The target was the bacterial enamine deaminase RidA.

Target sequence: MTKTAETARIEPGTGAAPAAPPSLLQALQPEGWPQPRGYANGMAGRGRMALTGGQIGWTPEGKFSDVFVEQVRQTLENVVAVVRAAGGGPEHIARLTWYVTDMEAYRNCLKDLGPAYRSVMGRNFPAMAVVQVLSLVEPEAMVEIEGTAILPE

Starting binder sequence: MVVPIKKAKLLSREVFEKDGERYAINKFLLRDSEGRELELTLEVNLYWYPDIAEDILNGDVDVYADYEGDKAKIYLVDAKTGYSFAQVVVRLKD

In silico complex, binder last:
């Protein structure tokens, strides 16, 4: 027997699903708050912490793209590479904090930013903040990101 | 009652634009582990969920249905990590 459901729009999950394997991380969403788009309001988990230093958008050879979105993509790869050194992956990242030197560049690239982000982070949208700073230590850096991961014991 | 979806088939897809954002309406026929079938129509924002239909069909996304009365809560779960990244509550029709 086939049941039919009304059309509905999907919304972000919180990490938990009954009968699915337990997730290490859970997104935190206060009741009644609007659903976030492209981030979580918080993350909770139990495990081994791995914290990255701030990563910038250079390749391992120290080269910067002059394209903001490409610097973001490379920065995220560098954050994930540090987490991988602890045995983790992007699914273990609970928090990212972004420091940008030009918030207008960030706002103006949102169409291209999503694909770049997903190419590194996949479906993982941790707790995040994005703030503008006056400068970064490397003059060519347009963005710096630090991450906090929670890994299995 | 929560059950895993064992088989999914895409019956139709319609893409449209609203307020500068692209959406897909994906109609699925889902069959759970108890042999029950559900026709489910999901509207998704393609910026946030560009490959959801393909990922459900190829098994990269697992689907769980939690049936309760005339409603079901559908969970979309990353098959590799077990993280439920999307969900929806739908009302069932006979």
């Amino acid at each position: 027997m086939t049941k039919t459901a009304e059309t509905a729009r999907i919304e972000p999950g919180t990490g938990a699903a009954p009968a699915a394997p337990p997730s290490l991380l859970q997104a935190l969403q206060p009741e009644g708050w609007p659903q976030p788009r492209g981030y979580a309001n918080g993350m909770a988990g139990r495990g081994r912490m791995a914290l990255t230093g701030g990563q910038i958008g250079w390749t391992p050879e120290g080269k910067f793209s002059d394209v903001f979105v490409e610097q973001v993509r490379q920065t995220l790869e560098n954050v994930v590479a540090v987490v991988r050194a602890a045995g983790g992956g992007p699914e273990h990242i609970a928090r990212l904090t972004w420091y940008v030197t030009d918030m207008e560049a960030y706002r103006n690239c949102l169409k291209d930013l999503g694909p770049a982000y997903r190419s590194v982070m996949g479906r993982n949208f941790p707790a995040m903040a994005v703030v503008q700073v006056l400068s970064l230590v490397e003059p060519e850096a347009m963005v710096e990101i630090e991450g906090t991961a929670i890994l299995p014991e | 009652m929560v059950v895993p979806i064992k088989k999914a088939k895409l019956l139709s897809r319609e893409v449209f634009e609203k307020d500068g954002e692209r959406y897909a309406i994906n109609k699925f026929l889902l069959r759970d582990s108890e042999g029950r079938e559900l026709e489910l129509t999901l509207e998704v924002n393609l910026y946030w969920y560009p490959d959801i239909a393909e990922d459900i069909l190829n098994g990269d996304v697992d689907v769980y249905a939690d049936y309760e009365g005339d409603k079901a809560k559908i969970y979309l779960v990353d098959a590799k990590t077990g993280y439920s990244f999307a969900q929806v509550v739908v009302r069932l029709k006979d």

All structures and binding changes described here were computed from modelled interfaces, not measured.

T41H/W48F/S84N yielded a binder predicted to grip the target more firmly than the starting design. In a binder loop, N84 kept the serine's backbone pairing with target T14 and G15, added a side-chain hydrogen bond to the T14 backbone, and newly touched G13, A16 and A17. An amide reaches further than a hydroxyl, which may suit this exposed, glycine-rich stretch. Binder F48 still lay against target R37 and G38, and H41 made the same contacts as the threonine. The mutant became the working design.

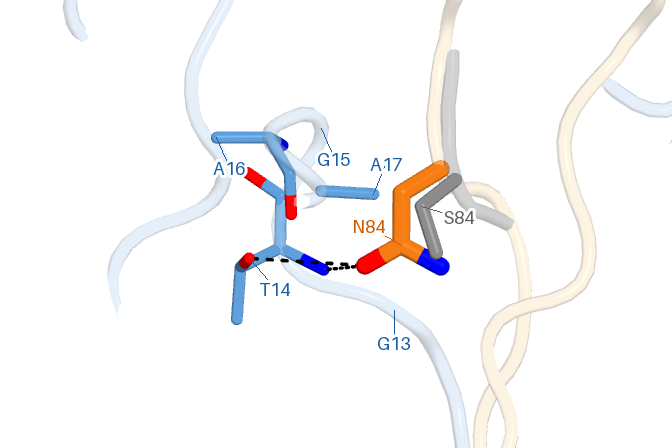
S84N beside target residues G13 to A17, with the old side chain gray, the new one orange and the target blue. The close-ups each come from a single predicted structure, whose polar contacts are dashed; the discussion ignores those that don't recur across predictions.

The next mutant, Y23A/I25N/E43L/Y75I, was predicted to be a far looser binder than the working design. Binder L43 retained its strand pairing with target A8 and I10 but could not form the glutamate's salt bridge to R9, and A23 lost the tyrosine's hydrogen bond to the same arginine. Binder N25 only grazed target T7, and I75 no longer reached A17 and P18. Depriving target R9 of polar partners probably contributed.

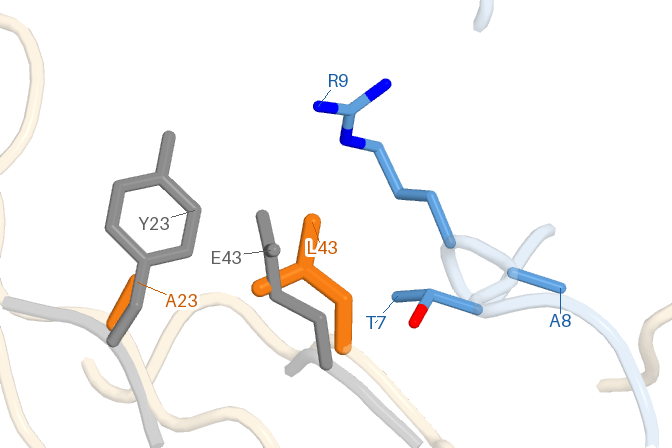
E43L and Y23A with target T7, A8 and R9.

The predicted binding call for H41M/F48E/D78W was a large loss. No reliable complex was obtained, so the new contacts were unknown. The swaps replaced the binder histidine beside target T7, the ring against R37 and G38, and an acid paired with R123.

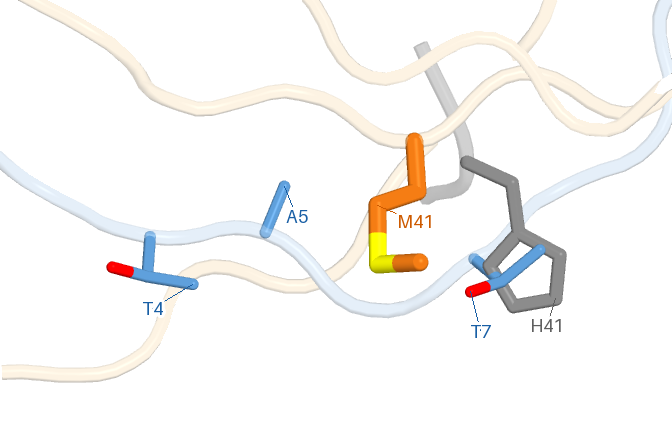
H41M with target T4, A5 and T7.

With F48G/L76M in place, the binder was predicted to bind more loosely than the working design. Binder G48, having no side chain, gave up the packing on target R37 and G38 and only brushed F125. Binder M76 met target I10 more fully than the leucine had, but this apparently did not offset the missing ring and the contacts lost between binder Y23 and target R9.

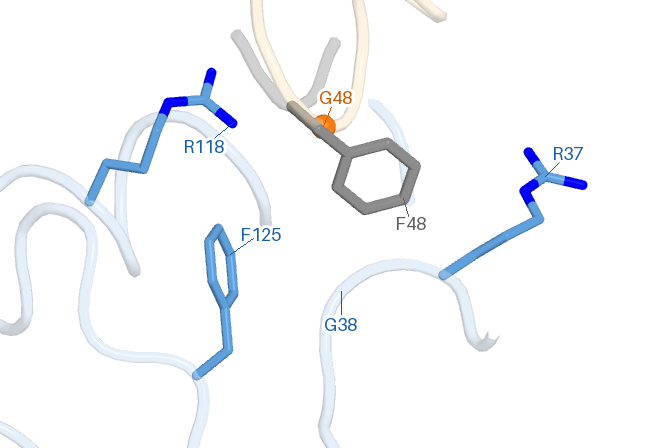
F48G with target R37, G38, R118 and F125.

In the model, E14K/H41T appeared to leave the binder better at binding the target. Binder position 14 had no lasting target contact with either charge. The restored T41, like the histidine, packed on target T7 and paired with the A8 backbone. Small contacts came and went elsewhere, with no clear explanation for the gain. This mutant became the working design.

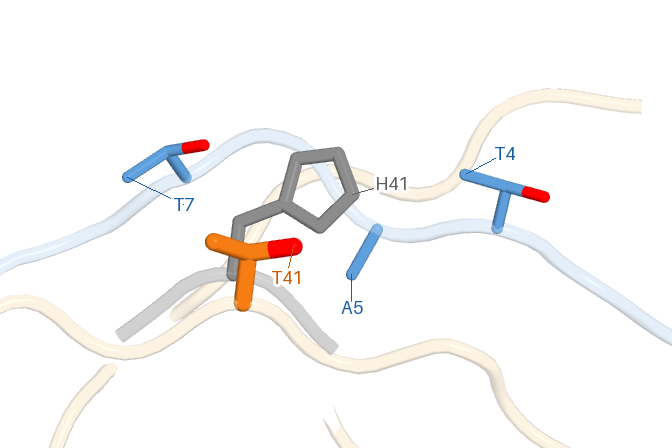
H41T with target T4, A5 and T7.

The Y49E/Y83M change seemed to hurt predicted binding badly. Binder Y83 had spanned target L25, Q26 and M43, whereas M83 reached only L25. Binder E49 stayed on target I10 and gained a salt bridge to R9, but lost the tyrosine's packing on R123 and F125. Nearby, binder Y47 lost its hydrogen bonds to the target's L110 and G114 backbone. Broad rings may have covered these surfaces better than flexible chains.

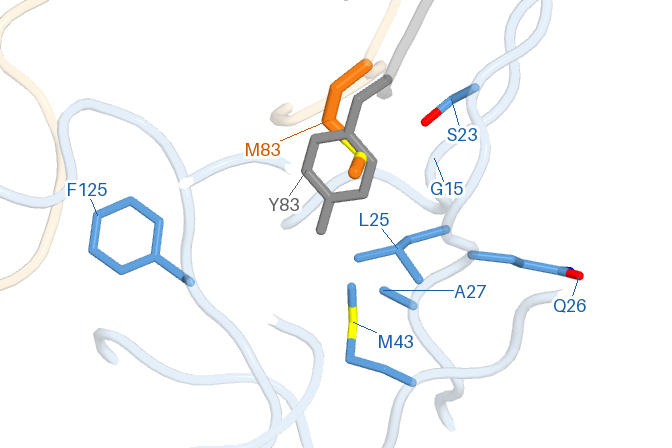
Y83M with target G15, S23, L25, Q26, A27, M43 and F125.

D55E/V61A/Y64F/L92Y gave a binder expected to grip far less firmly than the working design. Binder E55 preserved the salt bridge to target R123, A61 lost a marginal contact with it, and Y92 lay on A5 as the leucine had. Binder F64 kept target A19 but left A20, and packing on target K3, I10 and F125 thinned elsewhere. These modest shifts did not readily account for so large a drop.

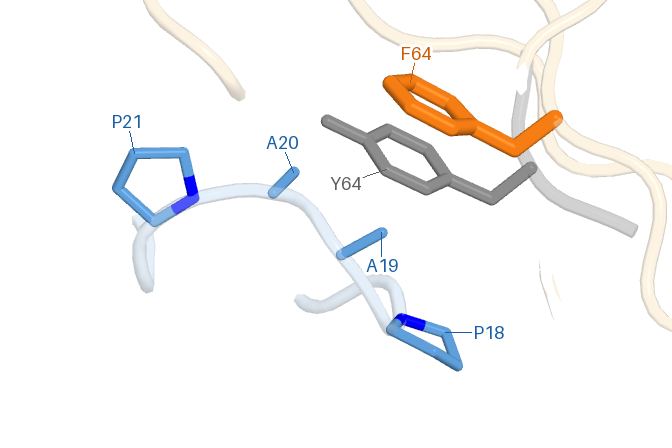
Y64F with target P18, A19, A20 and P21.

R36Y/Q87A was evaluated next and was predicted to be a much looser binder than the working design. On the binder's last strand, Q87 had paired with the backbone of target E11, packed on G13 and hydrogen-bonded to both the backbone and side chain of T14. A87 kept only a faint touch on T14. Since binder position 36 had little target contact before or after, losing the glutamine's amide was the likelier cause.

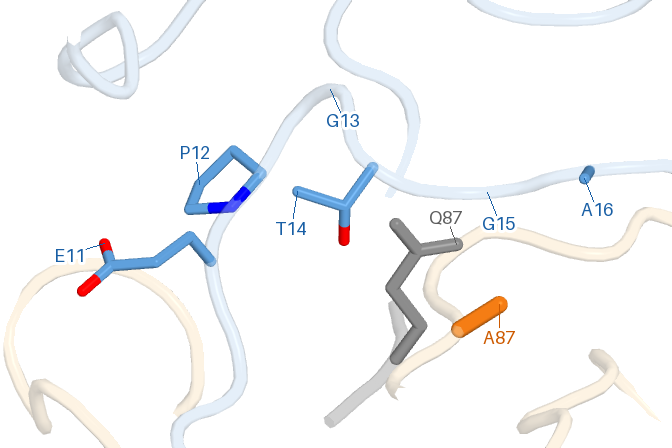
Q87A with target residues E11 to A16.

For V44T/A86F, the computed call was a large loss. The binder took a different pose, in which T44 lacked the valine's contact with target I10 and F86 lay on Q35 and P36. Binder A86 had sat close to target residues I10 to G13, where a phenyl ring may not have fitted. The polar threonine may also have been a poorer partner for target I10.

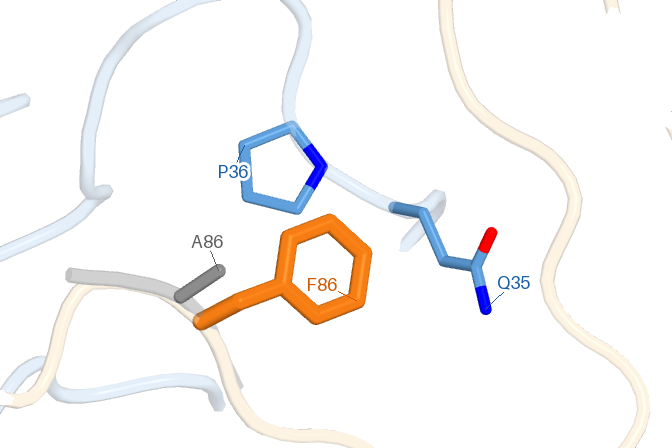
A86F with target Q35 and P36, the old binder laid onto the new pose.

Once Y23D/E37Y/Y47W/Y64I was introduced, the binder was predicted to bind more tightly than the working design. Binder D23 replaced packing on target R9 with a salt bridge, joining E43 at that arginine. Binder Y37 lost a hydrogen bond to target T2 but extended the backbone pairing to M1, and I64 kept A20 while leaving A19. Binder W47 gave up the tyrosine's contacts with target L110, K111 and G114, retaining a backbone hydrogen bond to R118. The new charge pair and longer pairing were plausible contributors, though no swap was tested alone. The mutant became the working design.

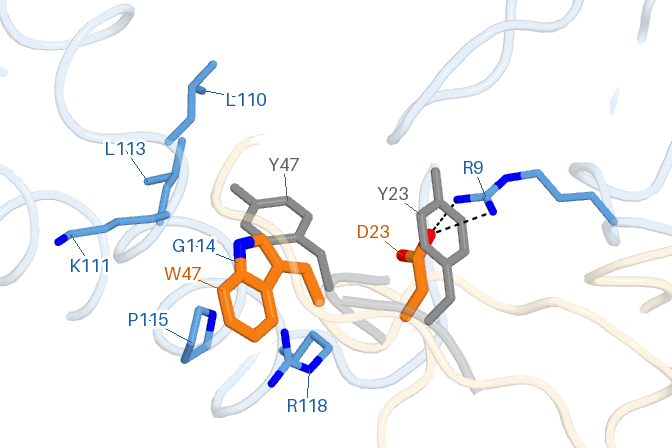
Y47W and Y23D with target R9, L110, K111, L113, G114, P115 and R118.

R91Y/L92Y/K93R appeared to leave the modelled binder worse at binding than the working design. Near the binder's C-terminus, Y92 spread over target K3, T4 and A5, but Y91 and R93 kept only their backbone bonds, losing packing on E6 and, for R93, on T4. The neighbouring binder strand also lost backbone bonds to target M1 and A5, suggesting that the pairing had frayed.

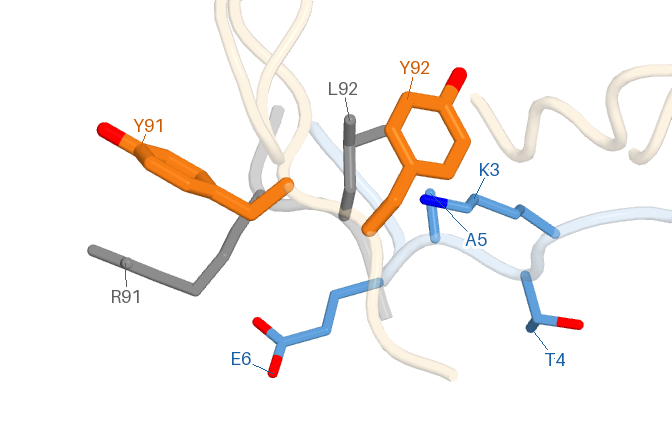
L92Y and R91Y with target K3, T4, A5 and E6.

The L38Y/R91E change seemed to hurt predicted binding. Binder Y38 packed on target K3 as the leucine had, while E91 lost both the arginine's packing and its backbone pairing with target E6, perhaps because the acids repelled each other. A new salt bridge from binder D94 to target K3 apparently did not compensate.

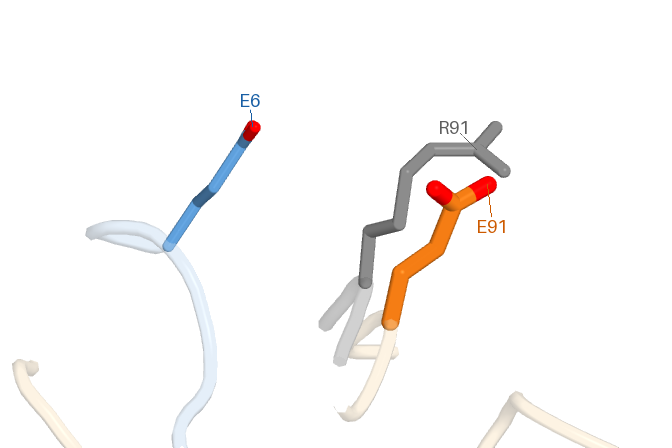
R91E with target E6.

Y37E/E43Y/P50D produced a binder predicted to hold the target less firmly than the working design. Binder E37 regained its hydrogen bond to target T2 and kept the pairing with M1, so that pairing did not require tyrosine. Binder D50 added a salt bridge to target R118, but D78 lost its bridge to R123. Binder Y43, like the earlier leucine, kept the strand pairing without the bridge to target R9, again pointing to a preference for an acid there.

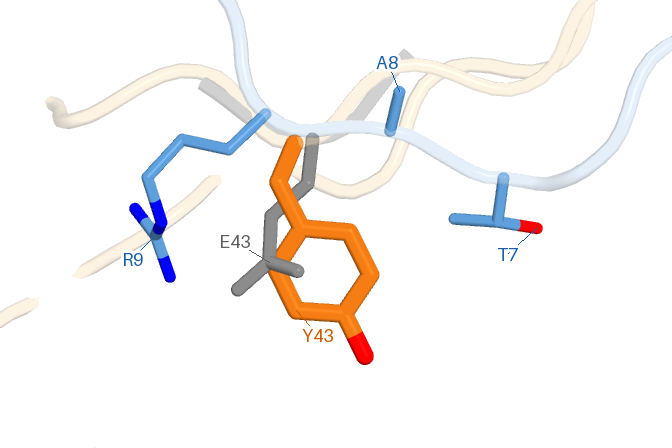
E43Y with target T7, A8 and R9.

The mutant E21D/E39K/Y75L was predicted to be a far looser binder than the working design, although no dependable pose emerged to show why. It shortened the binder acid paired with target R37, reversed the charge of the strand residue lying on T2 and T4, and removed the ring from A17 and P18.

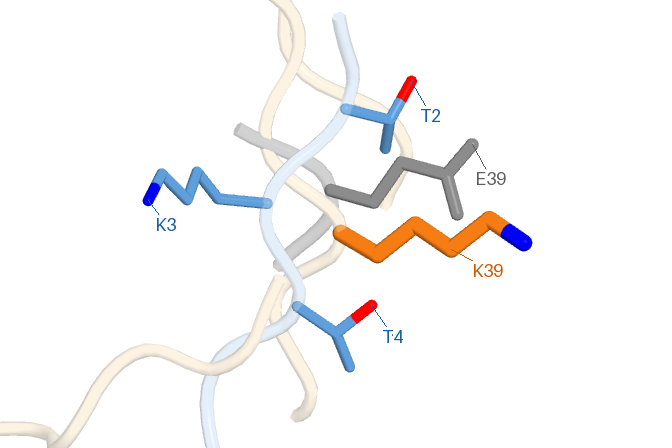
E39K with target T2, K3 and T4.

The modelled call for E39D/T81A/A86V was a large loss. Binder D39 kept its backbone pairing with target K3 and A5 and its packing on T4, but no longer reached T2. Binder A81 lost contact with target E91. Binder V86 packed on target I10, while nearby Y83 came away from L25 and Q26, so added bulk at position 86 may have displaced the adjoining loop.

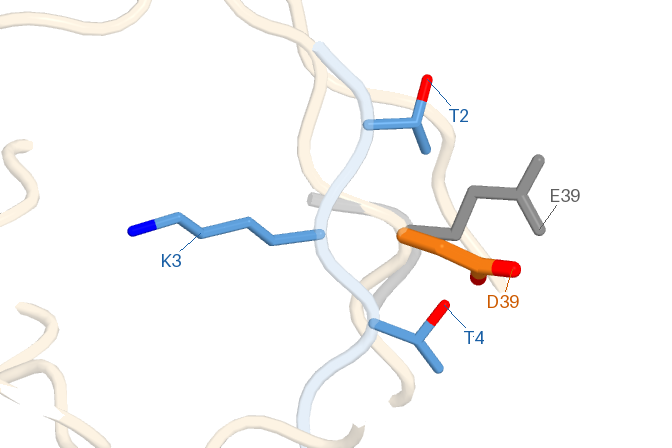
E39D with target T2, K3 and T4.

With S12E/F48D/Y49D/K93I in place, the binder was expected to bind far more loosely than the working design. Binder D48 and D49 formed salt bridges to target R37 and R123, but the rings' packing on G38, F125 and I10 disappeared, as did the bridge from binder D78 to target R123. Binder position 12 stayed clear of the target, and I93 matched the lysine's contacts. As with E49, new charge pairs seemed a poor exchange for aromatic packing.

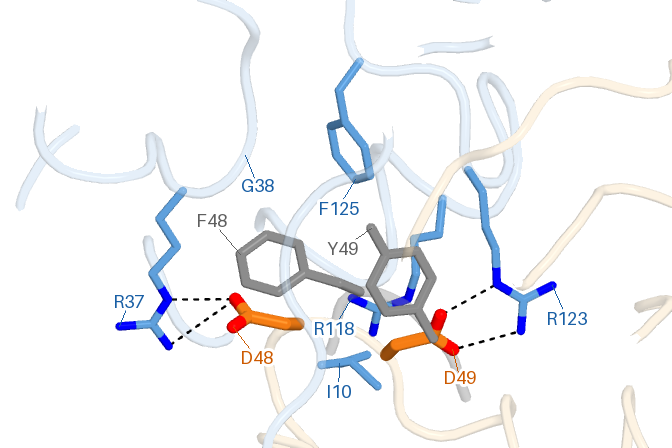
F48D and Y49D with target I10, R37, G38, R118, R123 and F125.

The best design overall carried E14K/Y23D/E37Y/Y47W/W48F/Y64I/S84N. Its interface was modelled with confidence, and it was predicted to bind far better than the starting design.

Final binder sequence: MVVPIKKAKLLSRKVFEKDGERDAINKFLLRDSEGRYLELTLEVNLWFYPDIAEDILNGDVDVIADYEGDKAKIYLVDAKTGYNFAQVVVRLKD

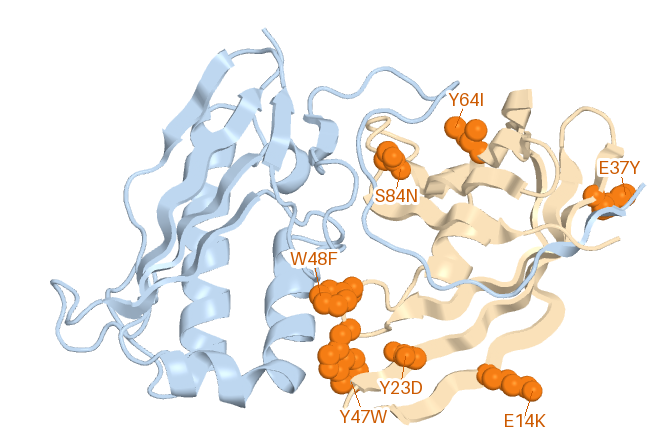
The final complex, with the target pale blue, the binder pale orange and side chains differing from the start as orange spheres.

Because swaps were always combined, the preferences at single positions remained inferences. The predictions favored holding the target's N-terminal stretch by backbone pairing with binder residues 37 to 43 and 85 to 93, supported by E39, R91 and amides at 84 and 87. They favored acids at binder 23 and 43 for target R9, at 21 for R37, and at 55 and 78 for R123. Target I10 was best surrounded by nonpolar binder residues such as L42, V44, L76 and V88. Rings were favored at binder 48, 49, 75 and 83, against target F125, I10, P18 and L25 respectively. The changes to avoid were trading those rings for acids or smaller side chains, neutralizing binder 43, truncating 87, enlarging 86 and placing an acid opposite target E6.